# Shaping a minibinder for a thioredoxin family protein

The starting design is a 64-residue minibinder that lays its second and third helices against a thioredoxin family protein from Sulfurimonadaceae. All structures and outcomes here are computed, inferred from a predicted interface rather than measured.

Target sequence: MLELTKENYDITVDGSEIVIIDCWQQFCAPCAQFAPIFKKTSEKYPEITFTKLNSQVETSISDHFFISSTPTTVIMKEKTVVFKKPGVFSEEELVEIIDKIKAMDMEEFRAAKAAEKAARRAARQQK

Starting design: VSLEELAEMLLRYDPRRGIEPSREEAERLMEEIEDAEDEDEDEDPEARRELIAALRRLIRRALQ

Computed backbone of the complex, before any changes:
Amino acid sequence: MLELTKENYDITVDGSEIVIIDCWQQFCAPCAQFAPIFKKTSEKYPEITFTKLNSQVETSISDHFFISSTPTTVIMKEKTVVFKKPGVFSEEELVEIIDKIKAMDMEEFRAAKAAEKAARRAARQQK
Amino acid sequence: VSLEELAEMLLRYDPRRGIEPSREEAERLMEEIEDAEDEDEDEDPEARRELIAALRRLIRRALQ
């Protein structure tokens, strides 16, 4: 399973339609509990890039994702963060989340973000 | 939000001198970063990530 680092971040994200990240740290019992579930889930999705992020070592990436607790699952689709939640998920929960994201219409997602951003930018300019 | 705008947001603060965002400012920064425009012509995505990381570090400290 790929370790996500500052050096391989861009090639990993650019080279994959979907990237899923297990953000973990040492001395974290829930992280140890989640790791085998995450690995087993990865075997169902050979088309998805499953990675791990050591949040104690890769502090810049951890801060970029605003990671506040571990384990946290981050999912990116087409270079866009579409899921970020802490906790220990079951394999069934992960499968449900992943299948929903695979079916997600990114054109609609991006259009909604662009509209929201335009509305916020307009509000800021009026002040 | 351009790289220049992110850099200017970060330059408002100096944690070494105790110049950090208030809780209210941190909440506004969170929204501004969420509203950040991803331009196809952004040539330096690593620099952008580093600026966002630095701002989010300041936000975390303010919201503790």

The binder's third helix covers the target's His64 and Phe66, flanked by salt bridges to Lys6, Asp10 and Asp63. From the second helix, Met30 touches target Phe66, while Asp35 reaches a basic target helix carrying Lys117, Arg120 and Arg124.

## Round 1

What happens when the binder has threonine in place of Ala53 and arginine in place of Ala62?

Result: A large predicted loss, with no reliable placement of the binder. Ala53 nestles against target Ser60, Asp63 and His64, where a branched side chain may not fit. Ala62 has no steady contact, but its mutation could also contribute.

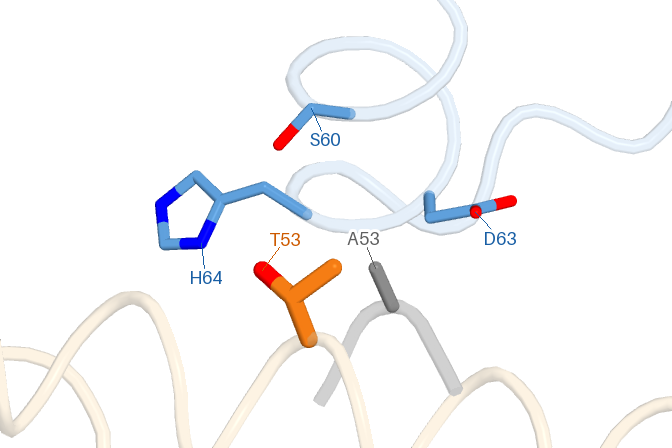
Threonine (orange) in place of Ala53 (gray), beside target Ser60, Asp63 and His64 (blue). Only one of the repeated predictions is pictured each time, with dashes for its possible hydrogen bonds; the text goes by what most predictions agree on, which may be fewer bonds.

## Round 2

How about alanine in place of Met30 and isoleucine in place of Leu55?

Result: The modelled interface improves, and both mutations carry forward. Position 30 lets go of target Phe66, and position 55 stays off the interface. Binder Glu34 now pairs with target Arg120, Glu37 meets target His64, and Asp35 trades target Arg124 for Lys113, suggesting that the second helix settles differently.

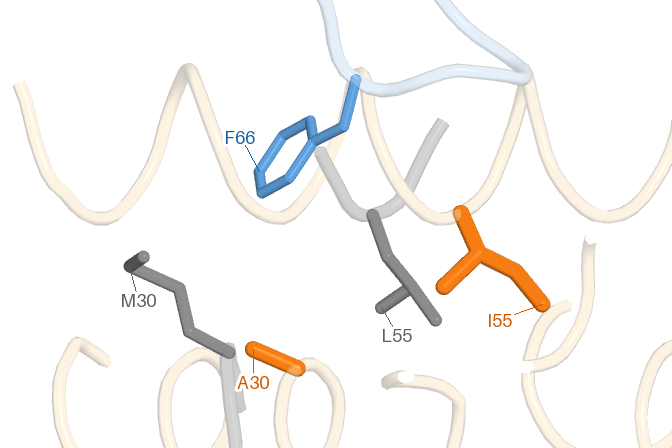
Alanine in place of Met30 and isoleucine in place of Leu55, with target Phe66.

## Round 3

What follows from arginine in place of Glu46 and aspartate in place of Glu50, both in the third helix?

Result: Predicted binding is reduced. Arg46 gains a salt bridge to target Asp10, but binder Asp38 loses one to target Lys113, and Arg57 stops packing against target Asp63. Those losses may outweigh the local charge match.

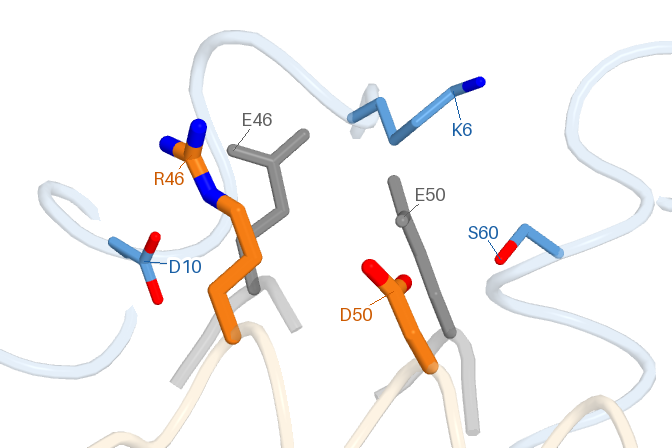
Arginine in place of Glu46 and aspartate in place of Glu50, with target Lys6, Asp10 and Ser60.

## Round 4

And tyrosine in place of Glu31, with aspartate in place of Glu46?

Result: The modelled interface deteriorates sharply, leaving the binder's position uncertain. In the best design so far, Glu31 on the second helix forms a salt bridge with target Arg124, which neutral tyrosine cannot keep. Glu46 only grazes the target.

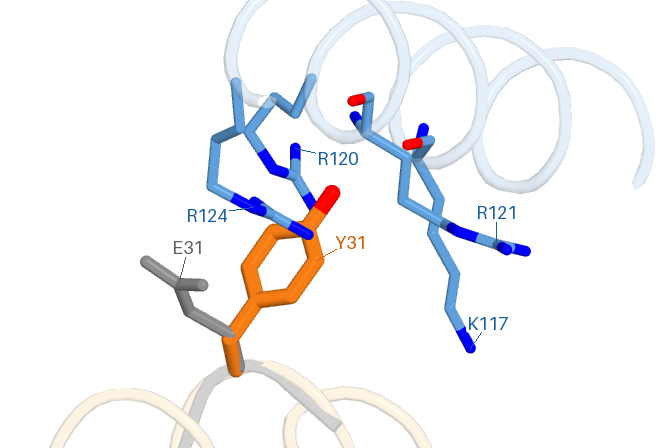
Tyrosine in place of Glu31, overlaid on the earlier pose near target Arg120 and Arg124.

## Round 5

What of alanine in place of Glu31 and threonine in place of Asp35?

Result: Predicted binding is greatly reduced, and no dependable arrangement emerges. The original acids pair with target Arg124 and Lys117 respectively, so removing both plausibly weakens attraction to the basic helix.

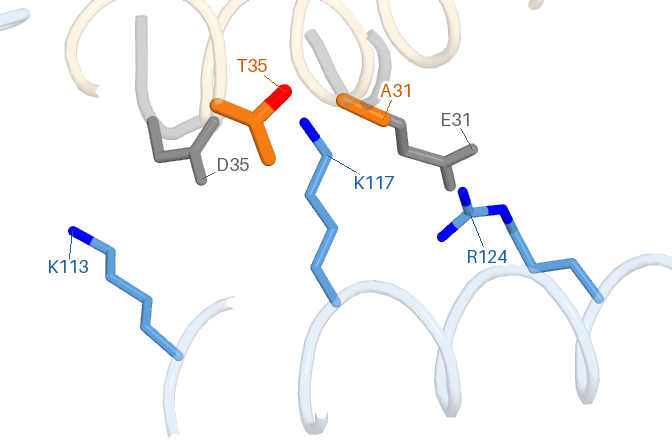
Alanine in place of Glu31 and threonine in place of Asp35, overlaid on the earlier pose beside target Lys113, Lys117 and Arg124.

## Round 6

How do aspartate in place of Glu31 and lysine in place of Arg49 fare?

Result: A steep predicted loss, with uncertain docking. Both charges survive, so reach and shape may matter: Glu31 extends to target Arg124, while Arg49 lies against target Tyr9 and His64 and pairs with Asp10.

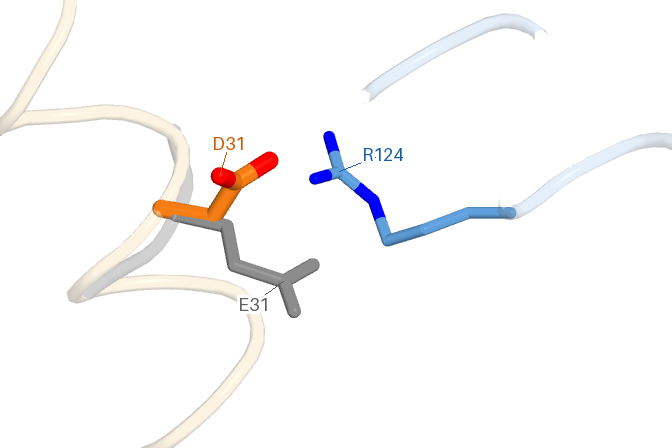
Aspartate in place of Glu31, overlaid on the earlier pose near target Arg124.

## Round 7

What comes of alanine in place of Glu34 and aspartate in place of Glu50?

Result: The modelled interface deteriorates. Position 34 gives up its salt bridge to target Arg120, and Asp35 leaves target Lys113. Yet binder Glu31 takes over that bridge and Asp50 bonds to target Lys6 and Ser60, so the contacts offer no clear explanation.

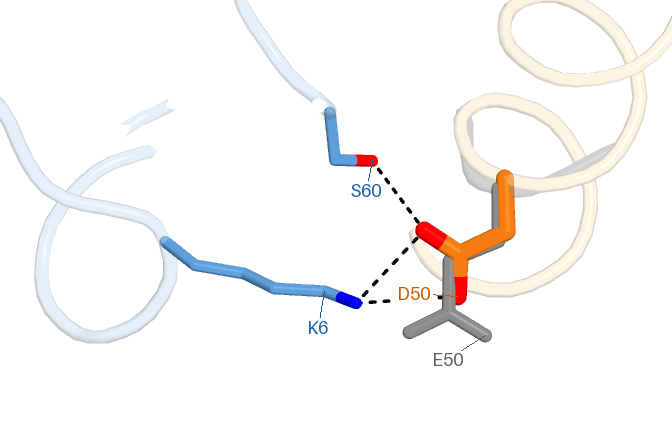
Aspartate in place of Glu50, with target Lys6 and Ser60.

## Round 8

What about glutamate in place of Asp35 and tyrosine in place of Arg56?

Result: Predicted binding falls sharply, and the binder cannot be placed reliably. Arg56, on the third helix, hydrogen-bonds to the backbone of target His64 while resting on Phe66, a combination a rigid ring may miss. Lengthening Asp35 could also disturb its pairing with target Lys117.

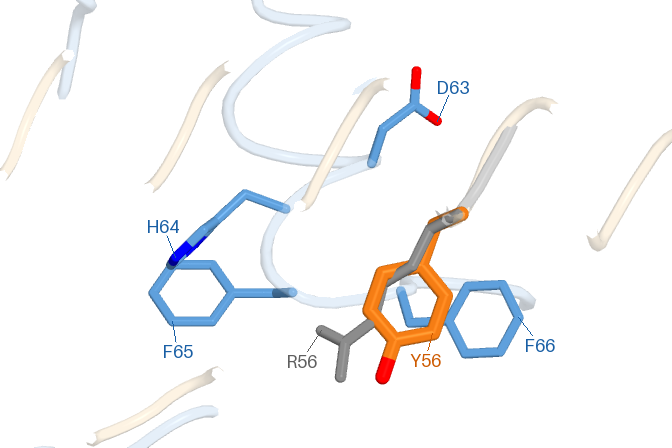
Tyrosine in place of Arg56, overlaid on the earlier pose near target His64 and Phe66.

## Round 9

What happens with isoleucine in place of Met9 and histidine in place of Asp38?

Result: A predicted gain, and both mutations stay. Position 38, on the second helix, exchanges a salt bridge with target Lys113 for packing against Phe109 and Lys113. A ring may suit that aromatic side chain and lysine's hydrocarbon stem. Ile9, in the first helix, has no steady target contact but could act through the fold.

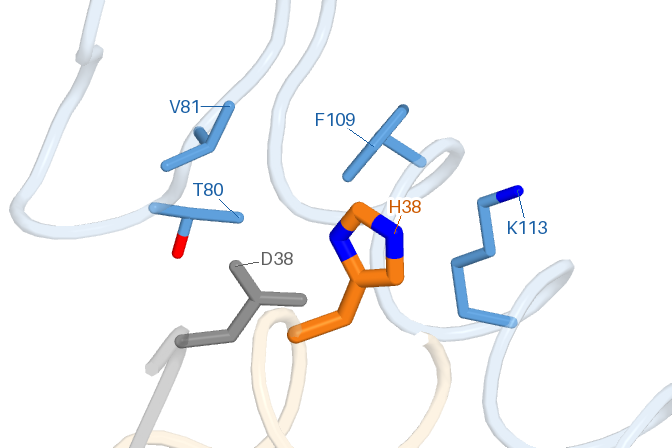
Histidine in place of Asp38, with target Thr80, Val81, Phe109 and Lys113.

## Round 10

And glutamate in place of Leu11, with tyrosine in place of Asp40?

Result: Predicted binding is improved, making this the best design so far. In the binder's loop, Asp40 merely brushes target Glu78 and Lys79, whereas Tyr40 packs against Lys79 and hydrogen-bonds to it. Binder Asp42 loses its salt bridge to that lysine. Tyrosine's reach may help, though an indirect effect of Glu11 remains possible.

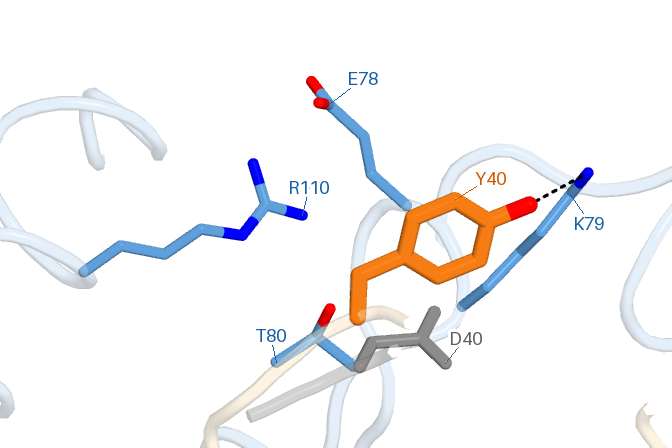
Tyrosine in place of Asp40, with target Glu78 and Lys79.

## Round 11

How about histidine in place of Glu37 and methionine in place of Arg49?

Result: A large predicted loss. Glu37 joins the target's strand through a backbone-to-backbone hydrogen bond with Val81 and a salt bridge with Lys84; His37 keeps neither. Met49 still touches target Tyr9 and His64 but cannot pair with Asp10. Packing seems a poor substitute for these polar links.

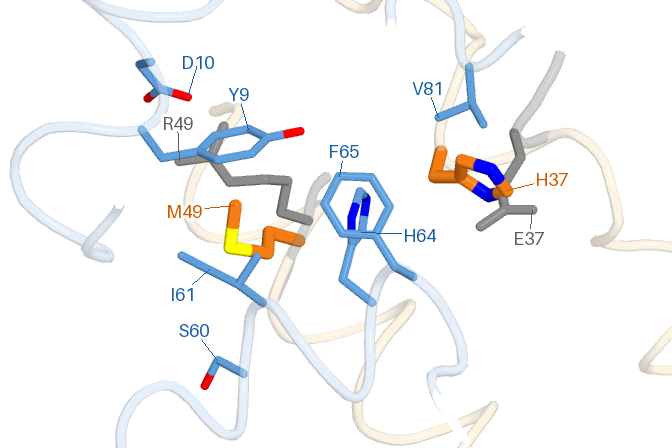
Histidine in place of Glu37 and methionine in place of Arg49, with target Tyr9, Asp10, His64 and Val81.

## Round 12

What follows from aspartate in place of His38 and glycine in place of Ala53?

Result: The modelled interface deteriorates greatly. Asp38 pairs with target Lys113 and Lys117, but the packing on Phe109 disappears, as do binder Glu37's links to the strand. Gly53 scarcely reaches target Asp63 and His64 and may loosen its own helix.

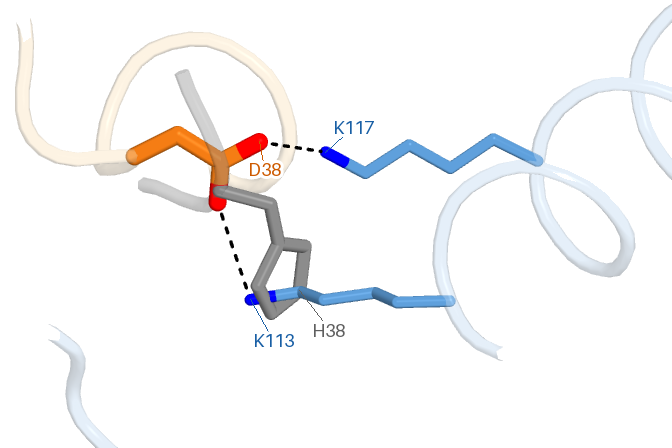
Aspartate in place of His38 near target Lys113 and Lys117, with the old binder overlaid on the new pose.

## Round 13

What of glutamate in place of Asp35 and aspartate in place of Glu50?

Result: Predicted binding is much reduced, with no trustworthy placement. In the best design so far, Asp35 pairs with target Arg120, and Glu50 bonds to target Lys6 and Ser60. The charges are unchanged, which points to side-chain length.

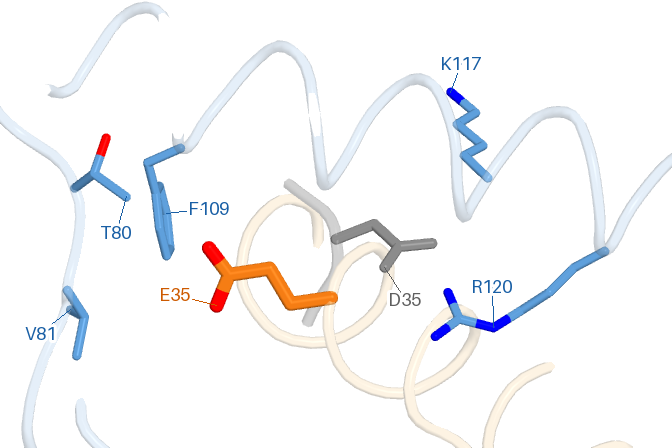
Glutamate in place of Asp35, with target Lys117 and Arg120.

## Round 14

How do lysine in place of Pro45 and methionine in place of Arg56 fare?

Result: The predicted loss is large. Lys45 gains a salt bridge to target Asp14, and Met56 retains contact with target Phe66, but the hydrogen bond to the target's His64 backbone is gone. That may be the cost, although replacing proline could also alter the third helix.

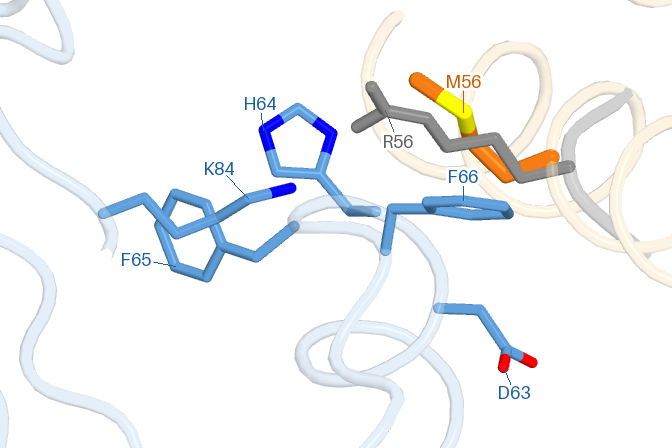
Methionine in place of Arg56, with target Asp63, His64 and Phe66.

## Round 15

In the loop, what comes of glutamine in place of Glu39 and glutamate in place of Asp42?

Result: A predicted loss. Neutral Gln39 drops the salt bridge to target Lys117, and binder Asp35 switches to that lysine from target Arg120. Glu42 finds no steady partner. The basic helix appears to favor the extra acid.

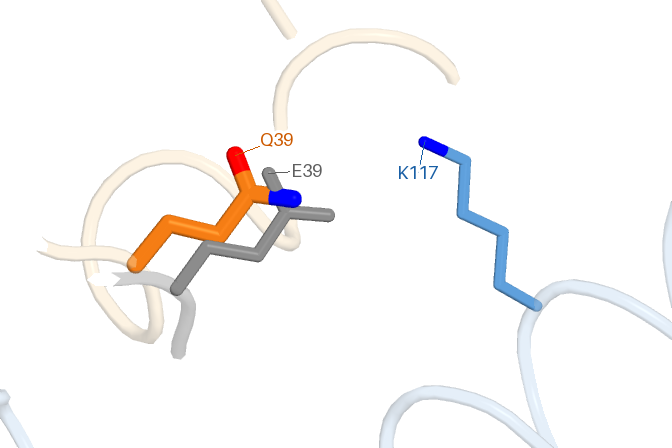
Glutamine in place of Glu39, with target Lys117.

## Round 16

What about glutamate in place of Asp35 and leucine in place of Arg56?

Result: The modelled interface deteriorates severely, and the docking becomes uncertain. Leucine's side chain cannot hydrogen-bond to target His64, and the longer acid may fit poorly beside target Lys117 and Arg120.

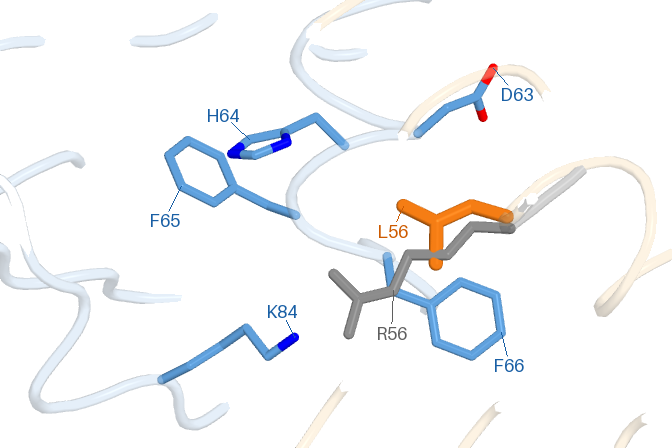
Leucine in place of Arg56, overlaid on the earlier pose near target His64 and Phe66.

## Round 17

And tyrosine in place of Glu39, with threonine in place of Arg56?

Result: Predicted binding drops steeply. Tyr39 loses hold of target Lys117. Thr56 hydrogen-bonds to the target backbone at Asp63 instead of His64, while binder Ala53 loses its packing on that histidine, suggesting a shifted fit.

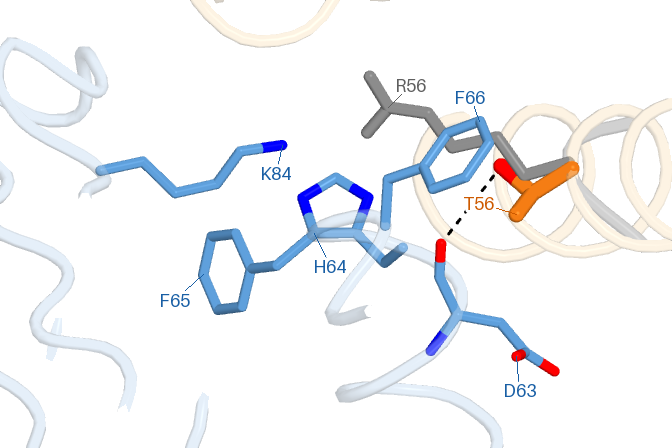
Threonine in place of Arg56, with target Asp63, His64 and Phe66.

## Round 18

What happens with aspartate in place of Tyr40 and tyrosine in place of Arg56?

Result: A large predicted loss. Asp40 gives up the grip on target Lys79, and Tyr56 rests against target His64 and Phe66 without the backbone hydrogen bond. Either mutation could be responsible.

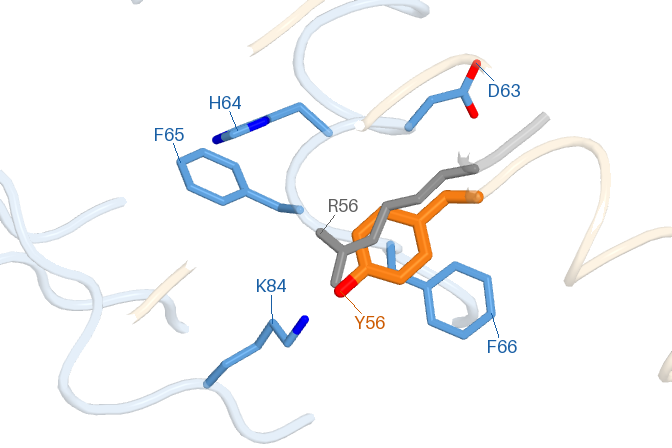
Tyrosine in place of Arg56, with target His64 and Phe66.

## What this target wants

The best design overall comes from round 10, with predicted binding far above the start. Its new residues are Ile9, Glu11, Ala30, His38, Tyr40 and Ile55.

Final design: VSLEELAEILERYDPRRGIEPSREEAERLAEEIEDAEHEYEDEDPEARRELIAAIRRLIRRALQ

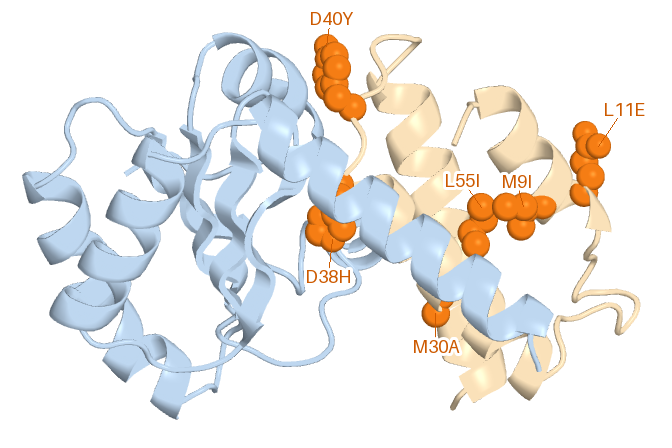
The final complex, target pale blue and binder pale orange, with changed side chains as orange spheres.

Because the mutations come in pairs, individual preferences remain inferences. On the binder's third helix, the predictions favor arginines that combine packing with polar bonds: Arg49 at target Tyr9 and Asp10, and Arg56 at target His64 and Phe66. Small Ala53 fits between them, and Glu50 reaches target Lys6.

Along the second helix and loop, they favor acids at 35 and 39 facing the basic helix, Glu37 against the target's strand, and rings at 38 and 40 beside target Phe109 and Lys79. They disfavor variants that replace Arg56 or Glu31, resize Ala53 or neutralize interface acids. Even swaps that preserve charge can bring a large predicted loss.